User: The target is gas vesicle protein GvpG from Flavobacterium: MVKTQLQEVFGKLSPYVKNRVMPVIDILLERAEDLDSMNRKDNVDYYEDELESIMKEVRKIKYIEDQWQIMNAKLKNN

The starting nanobody, numbered sequentially, is: ELQLVESGGGLVQAGGSLTVSCAASGFPISLVFMGWSRQAPGKERELVAGIDRHGKTTYADTVKGRFTISRDNAKNTLYLQMNSLKPEDTAMYYCARGRLTGVPGNYRINYWGQGTQVTVSG

A model of the two together, with the target as the first chain:
Amino acid sequence: MVKTQLQEVFGKLSPYVKNRVMPVIDILLERAEDLDSMNRKDNVDYYEDELESIMKEVRKIKYIEDQWQIMNAKLKNN
Amino acid sequence: ELQLVESGGGLVQAGGSLTVSCAASGFPISLVFMGWSRQAPGKERELVAGIDRHGKTTYADTVKGRFTISRDNAKNTLYLQMNSLKPEDTAMYYCARGRLTGVPGNYRINYWGQGTQVTVSG
């Protein structure tokens, strides 16, 4: 299930980042749930396009998390 | 907080034009299906225009060719340009946020605003 995989990914986000992007997370989980309810075999092109659209937003969130980790590590060394 | 605020309604003569707007806050409109519904007195609410997450637009047959939905993602604002207005277009117009029903192109409205009144005389 795409929703379950996204929940696992978002569960690993730092609290700071998760709080900042929560409205986007909520939408992506909703879209993943709708995608999971779809008959994939009858809708292959739509399914793949929608999944890629969701993953594009997930990659943006992961980029934000990566930048936060870099900044947090710098503050720790000071 | 999630909020949809419609504006731009008013009184217009038949054959005229009007644009209504919806300012959204609390979520990015580019990530969900957005649309315009209308309800005239004594009639059921009707989805007249929609725009999906990919920018694809759809229209009810009763408004096709006369109405244009658009969005400005930077302003988080949805628009409906209404041309060649008819008295039967008189209704309360609601900004709507939708959710896929598991069938591509088939949406269920799960949130809408308070509406803006459009009255077409003549």

Model: All structures and binding changes here are computed predictions, unconfirmed by measurement.

User: The first round makes F27I and R99H. The binder's Phe27 rests on target Ile27, and its Arg99 forms salt bridges with target Glu30, Glu33 and Asp34. Does the variant retain less predicted affinity than the start?

Model: Yes, it is predicted to retain less. No reliable pose emerges, but mostly neutral histidine probably suits that acidic patch poorly.

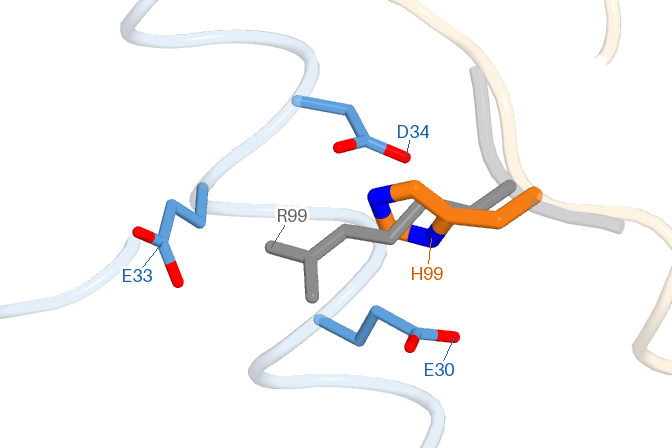
R99H near target Glu30, Glu33 and Asp34, with the old side chain gray, the new orange and target residues blue. Only one of the repeated predictions is pictured each time, with dashes for its possible hydrogen bonds; the text counts only contacts that most of the models share.

User: Binder Leu100 lies against target Asp34 and Tyr46, while Gly102 grazes target Ser37 and Met38. How do L100E and G102L change binding?

Model: They erode predicted binding. Leu102 meets target Ser37, and Glu100 hydrogen-bonds to target Tyr46 but sits near Asp34, where charge repulsion may outweigh those gains.

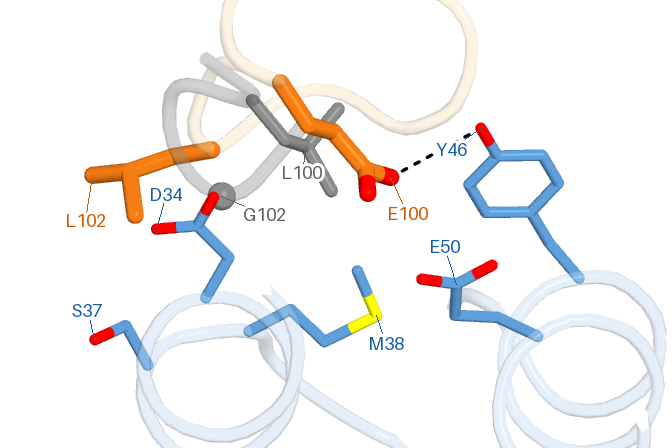
L100E and G102L with target Asp34, Ser37, Met38 and Tyr46.

User: Binder Arg99 holds the acidic patch, and Pro104 nestles against target Met38, Asn43 and Tyr46. With R99W and P104T, would binding remain the same?

Model: No, it is predicted to decrease sharply. The binder cannot be placed confidently; lost charge and a looser loop are both plausible causes.

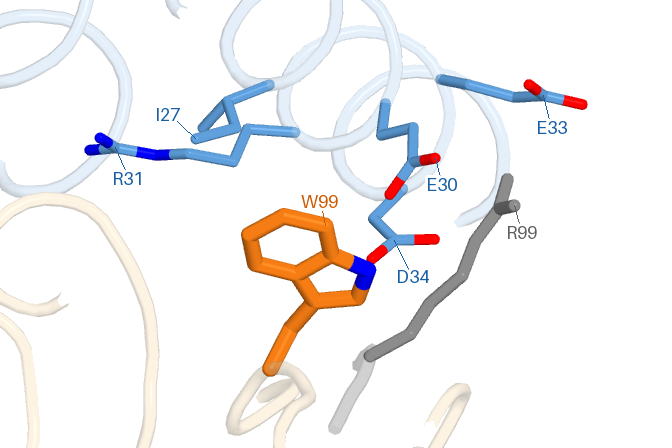
R99W with target Glu30, Arg31, Glu33 and Asp34.

User: L100K and P104V replace binder residues that both touch target Tyr46. Does this variant match, exceed or fall short of the starting design?

Model: It falls short in predicted binding. Lys100 only brushes target Asp34 and Tyr46, and Val104 makes no lasting contact, suggesting a poorer fit around the tyrosine.

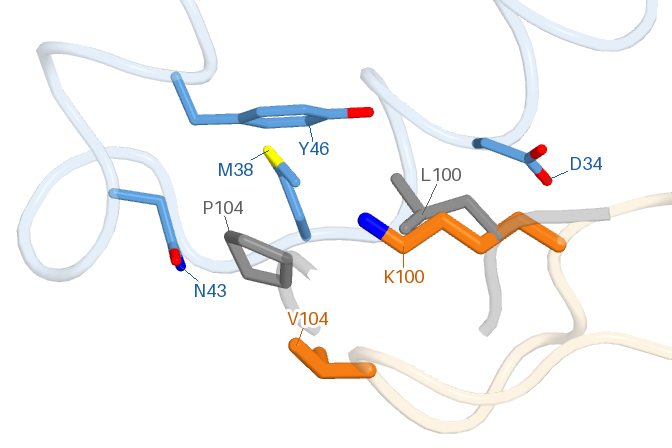
L100K and P104V with target Asp34, Met38, Asn43 and Tyr46.

User: Binder Thr58 and Val103 have no steady target contact. Could T58S and V103T boost binding?

Model: Yes, they boost predicted binding, and both carry forward. Neither new residue engages the target, and binder Arg99 loses its salt bridge to target Glu30, so the contacts don't explain the gain.

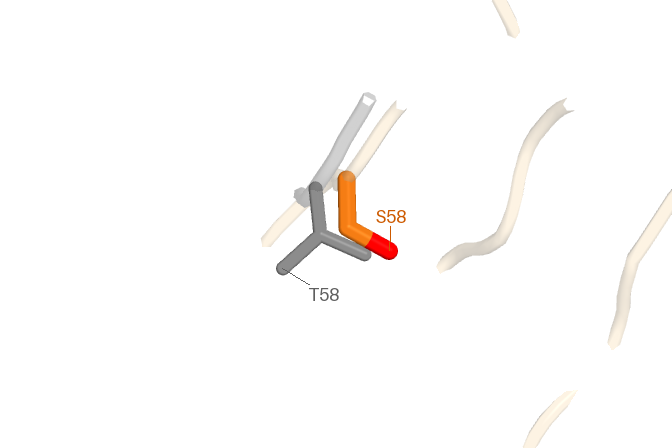
T58S, with no target residue close enough to draw.

User: Binder Phe27 touches target Ile27, and Pro104 now touches target Asn43 and Tyr46. Do F27V and P104L leave less predicted affinity than the best design so far?

Model: Yes, far less is predicted, with no dependable pose. Valine may cover target Ile27 poorly, or leucine may unsettle a loop shaped by proline.

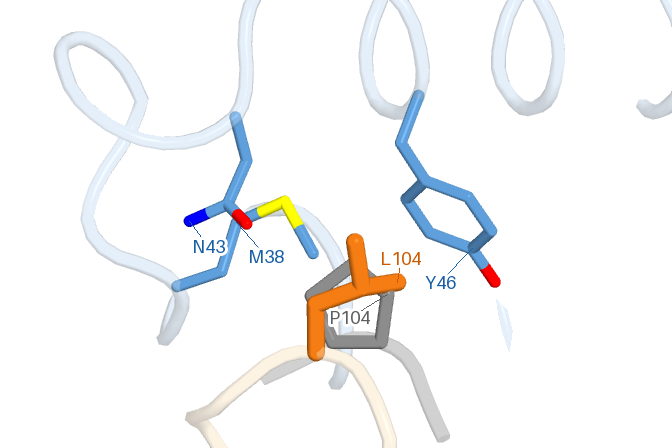
P104L with target Met38, Asn43 and Tyr46.

User: Binder Arg99 pairs with target Glu33 and Asp34, while Tyr111 skims target Glu30. What do R99M and Y111H do?

Model: They greatly erode modelled binding. Met99 lies against target Arg31, His111 makes no stable contact, and binder Leu100 and Pro104 lose target Asp34 and Asn43, respectively. Removing the salt bridges may loosen the whole CDR3 loop.

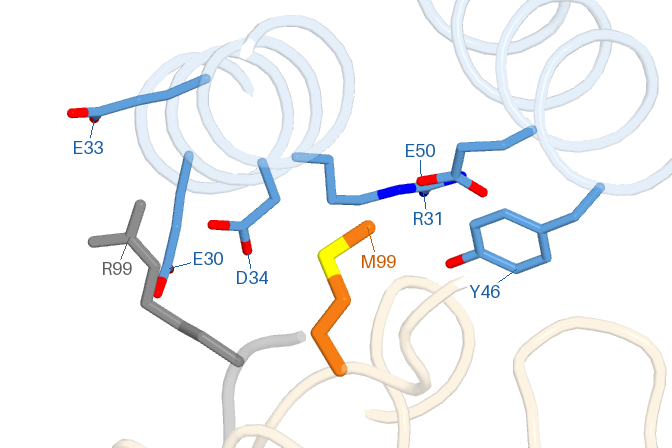
R99M with target Glu30, Arg31, Glu33 and Asp34.

User: In CDR2, binder Arg53 pairs with target Glu50 but presses against positively charged Arg31. Binder Ile109 has no steady contact. Would binding stay the same with R53P and I109V?

Model: No, it is predicted to increase greatly, and both mutations carry forward. Pro53 rests on target Arg31, while binder His54 now touches target Asp49 and hydrogen-bonds to Glu50. Relieved repulsion and a reshaped loop could explain this, though a contribution from Val109, still off the interface, cannot be excluded.

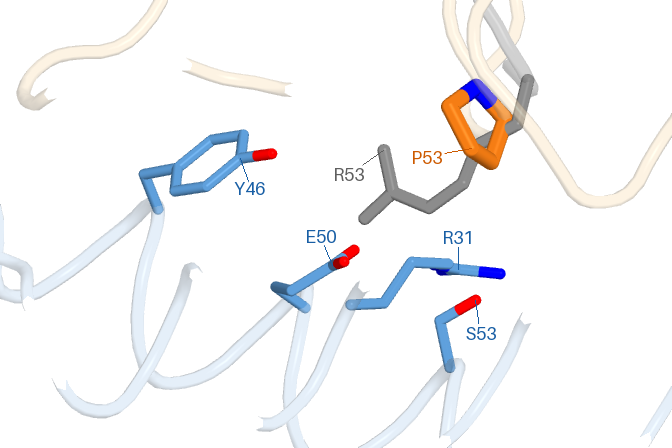
R53P with target Arg31, Tyr46, Glu50 and Ser53.

User: Binder Leu31 contacts target Val24, Ile27 and Glu57, with a backbone hydrogen bond to Arg31. Binder Arg99 still holds the acidic patch. Does L31D with R99P match, exceed or trail the best design so far?

Model: It trails far behind in predicted binding, without a trustworthy pose. Aspartate probably suits the hydrophobic surface poorly, and proline cannot form salt bridges.

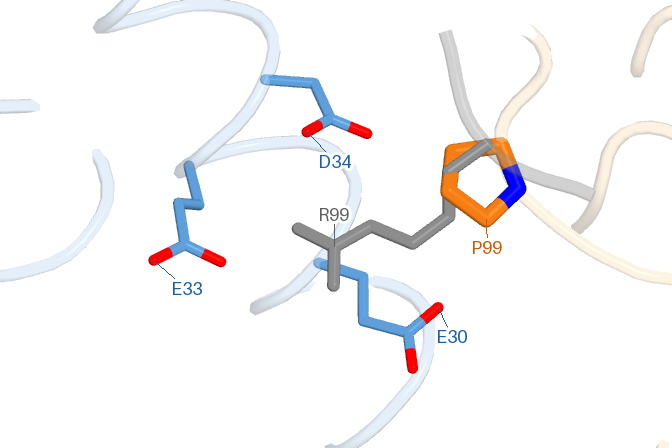
R99P laid onto the earlier design's pose, with target Glu30, Glu33 and Asp34.

User: Binder Pro53 touches target Arg31, and Leu100 touches target Asp34 and Tyr46. Could P53D and L100F strengthen binding?

Model: No, they are expected to weaken it greatly. Asp53 forms a salt bridge with target Arg31 but approaches Glu50, perhaps bringing new repulsion. Phe100 lies on target Met38 and Tyr46. Binder Arg99 regains its bridge to target Glu30 while Arg97 leaves target Ile27, suggesting a shifted fit.

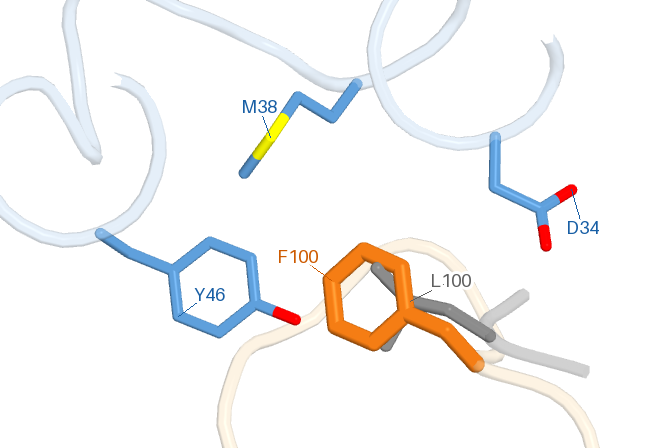
L100F with target Asp34, Met38 and Tyr46.

User: L31D and R99S replace the binder's leucine on target Val24 and Ile27 and its arginine on the acidic patch. Is less affinity predicted?

Model: Yes, predicted affinity is much lower, and the pose is uncertain. Serine spares the backbone proline's constraint yet also fares badly, pointing to lost charge, the shared L31D mutation, or both.

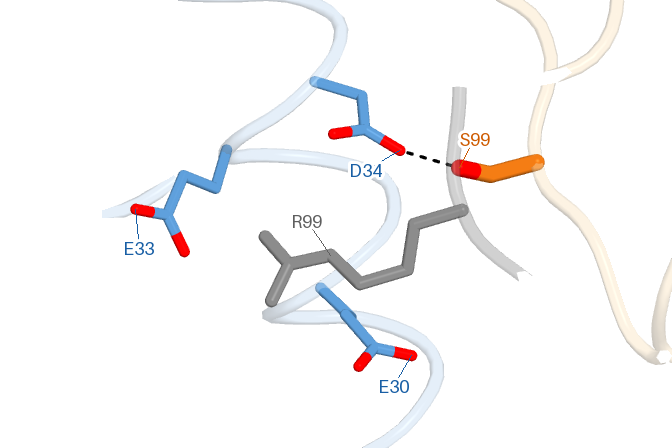
R99S with target Glu30, Glu33 and Asp34.

User: Binder Phe27 and Arg97 both touch target Ile27, and Arg97 pairs with target Glu30. How do F27T and R97N change binding?

Model: They sharply erode predicted binding. Thr27 still reaches target Ile27, but Asn97 disengages, and binder Pro28 and Leu100 lose target Val24 and Asp34, respectively. The missing salt bridge and thinner packing may both matter.

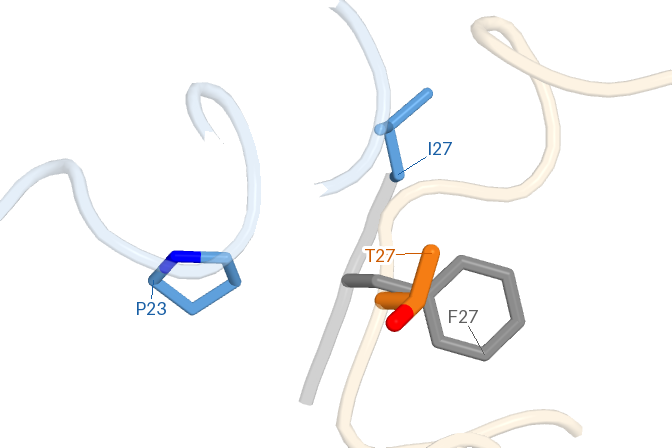
F27T with target Pro23 and Ile27.

User: Binder Ser58 and Asn106 make no lasting target contact. Would binding remain the same with S58Y and N106R?

Model: Yes, it is predicted to stay about level, probably because neither replacement engages the target. These mutations are not kept.

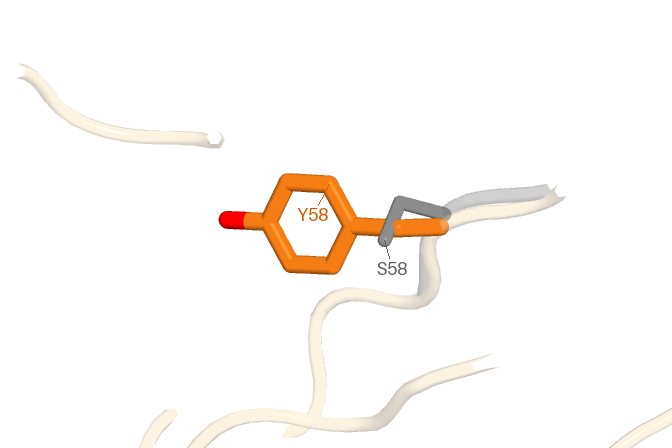
S58Y, with no target residue near enough to show.

User: Binder Arg99 bridges to target Glu33 and Asp34, and Leu100 rests on target Asp34 and Tyr46. Does R99K with L100F retain, exceed or fall short of the best binding predicted so far?

Model: It is predicted to fall far short. Phe100 keeps leucine's partners, but Lys99 pairs only with target Asp34. Binder His54 gains packing against target Glu50, while Arg97 leaves target Ile27. Lysine may not span the patch as arginine's broad tip does, and phenylalanine may be too bulky.

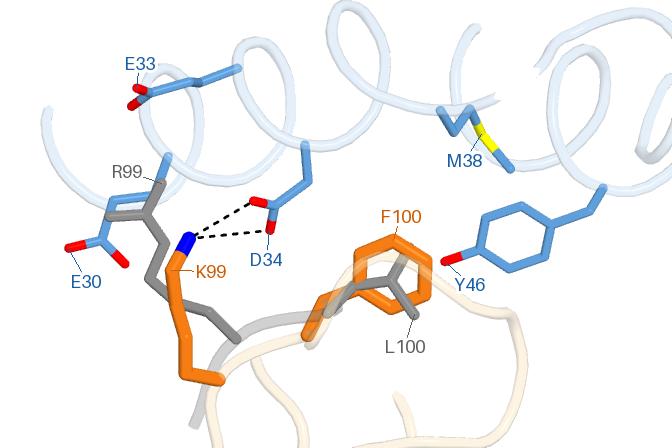
R99K and L100F with target Glu30, Glu33, Asp34 and Tyr46.

User: Binder Ser58 is off the interface, while Pro104 sits against target Met38, Asn43 and Tyr46. Could S58N and P104G boost binding?

Model: No, they reduce computed binding. Neither new residue holds a contact, and glycine probably sacrifices both the packing and the stiffness of proline's ring.

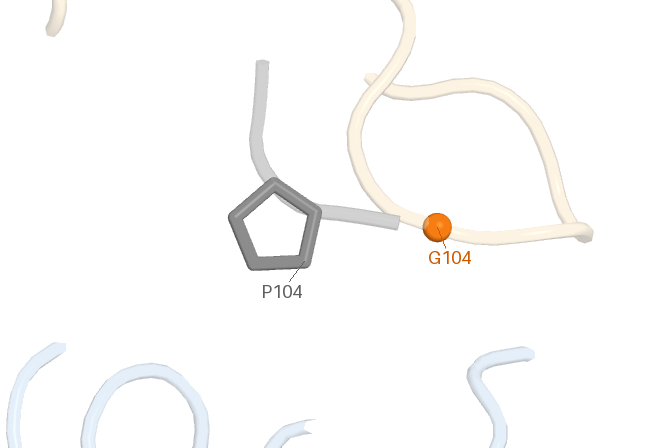
P104G, with the old binder laid onto the new pose and no target residue close enough to draw.

User: Binder Pro53 meets target Arg31, and Arg97 engages target Ile27 and Glu30. Do P53A and R97Y leave less predicted affinity?

Model: Yes, much less is predicted. Ala53 only grazes target Arg31, and Tyr97 finds no steady partner. Binder Pro28 gains target Ile27, but Leu100 loses target Asp34. Losing the salt bridge to target Glu30 likely contributes.

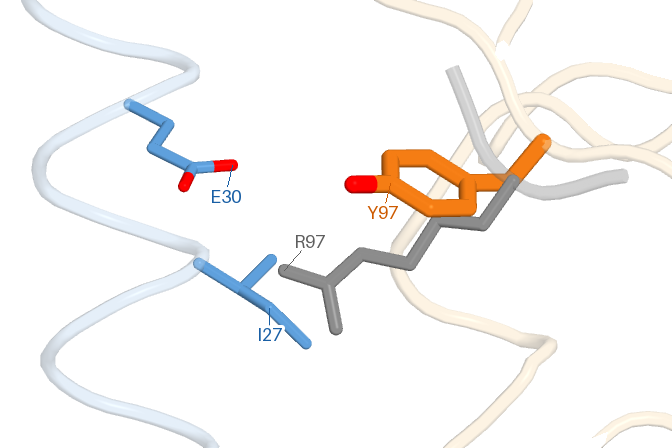
R97Y with target Ile27 and Glu30.

User: Binder Leu100 touches target Asp34 and Tyr46, and Gly102 brushes target Met38. What do L100K and G102Y do?

Model: They erode predicted binding. Lys100 keeps only target Tyr46, and Tyr102 reaches target Ser37. Binder Arg99 loses packing against target Asp34, and Pro104 against target Met38 and Asn43, so the new side chains may displace the loop.

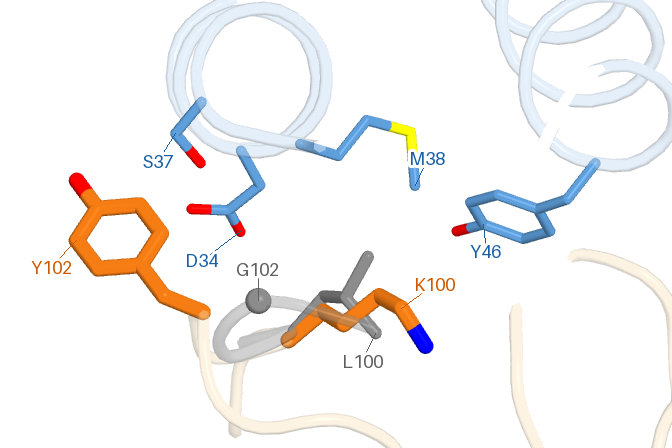
L100K and G102Y with target Asp34, Ser37, Met38 and Tyr46.

User: Binder His54 contacts target Asp49 and Glu50, and Arg99 holds the acidic patch. Would binding be unchanged with H54A and R99K?

Model: No, it is predicted to drop steeply, and no convincing pose emerges. Alanine cannot replace histidine's side-chain interactions, and lysine may again substitute poorly for arginine.

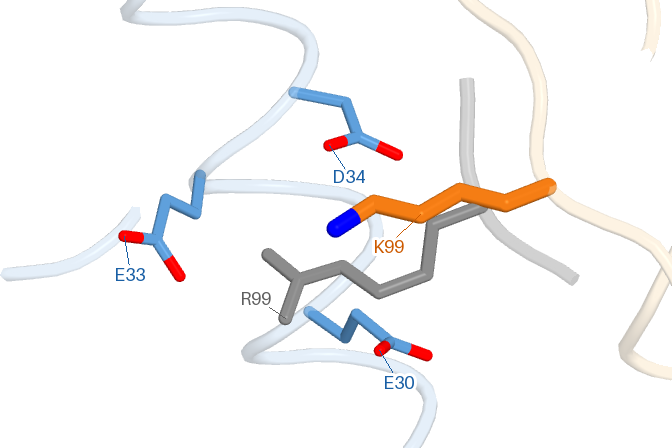
R99K with target Glu30, Glu33 and Asp34.

User: Which design is best overall?

Model: The one carrying R53P, T58S, V103T and I109V, which has a confidently modelled interface and far better predicted binding than the start: ELQLVESGGGLVQAGGSLTVSCAASGFPISLVFMGWSRQAPGKERELVAGIDPHGKTSYADTVKGRFTISRDNAKNTLYLQMNSLKPEDTAMYYCARGRLTGTPGNYRVNYWGQGTQVTVSG

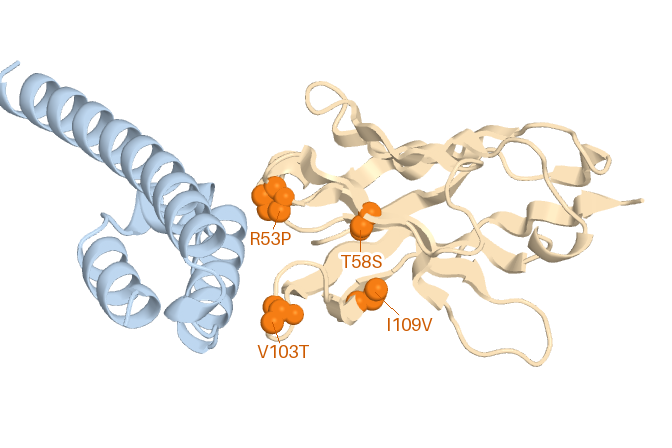
The final complex, with the target pale blue, the binder pale orange and side chains that differ from the start as orange spheres.

User: What does this target want from a binder?

Model: Every round pairs mutations, so individual preferences are inferences. The predictions favor arginines at binder positions 97 and 99, facing the target's helical stretch of Glu30, Glu33 and Asp34. They also favor hydrophobic CDR1 residues, Phe27, Pro28, Leu31 and Val32, over target Val24 and Ile27, and the nonpolar binder residues Leu100 and Pro104 around target Tyr46. In CDR2, they favor neutral Pro53 against target Arg31, with His54 hydrogen-bonding to target Glu50.

On the binder, they argue against charge at positions 53 and 100, aspartate at 31, an aromatic ring at 100, bulk at 102, shrinking Phe27, and replacing Pro104 or either CDR3 arginine at the acidic patch, even with lysine at 99.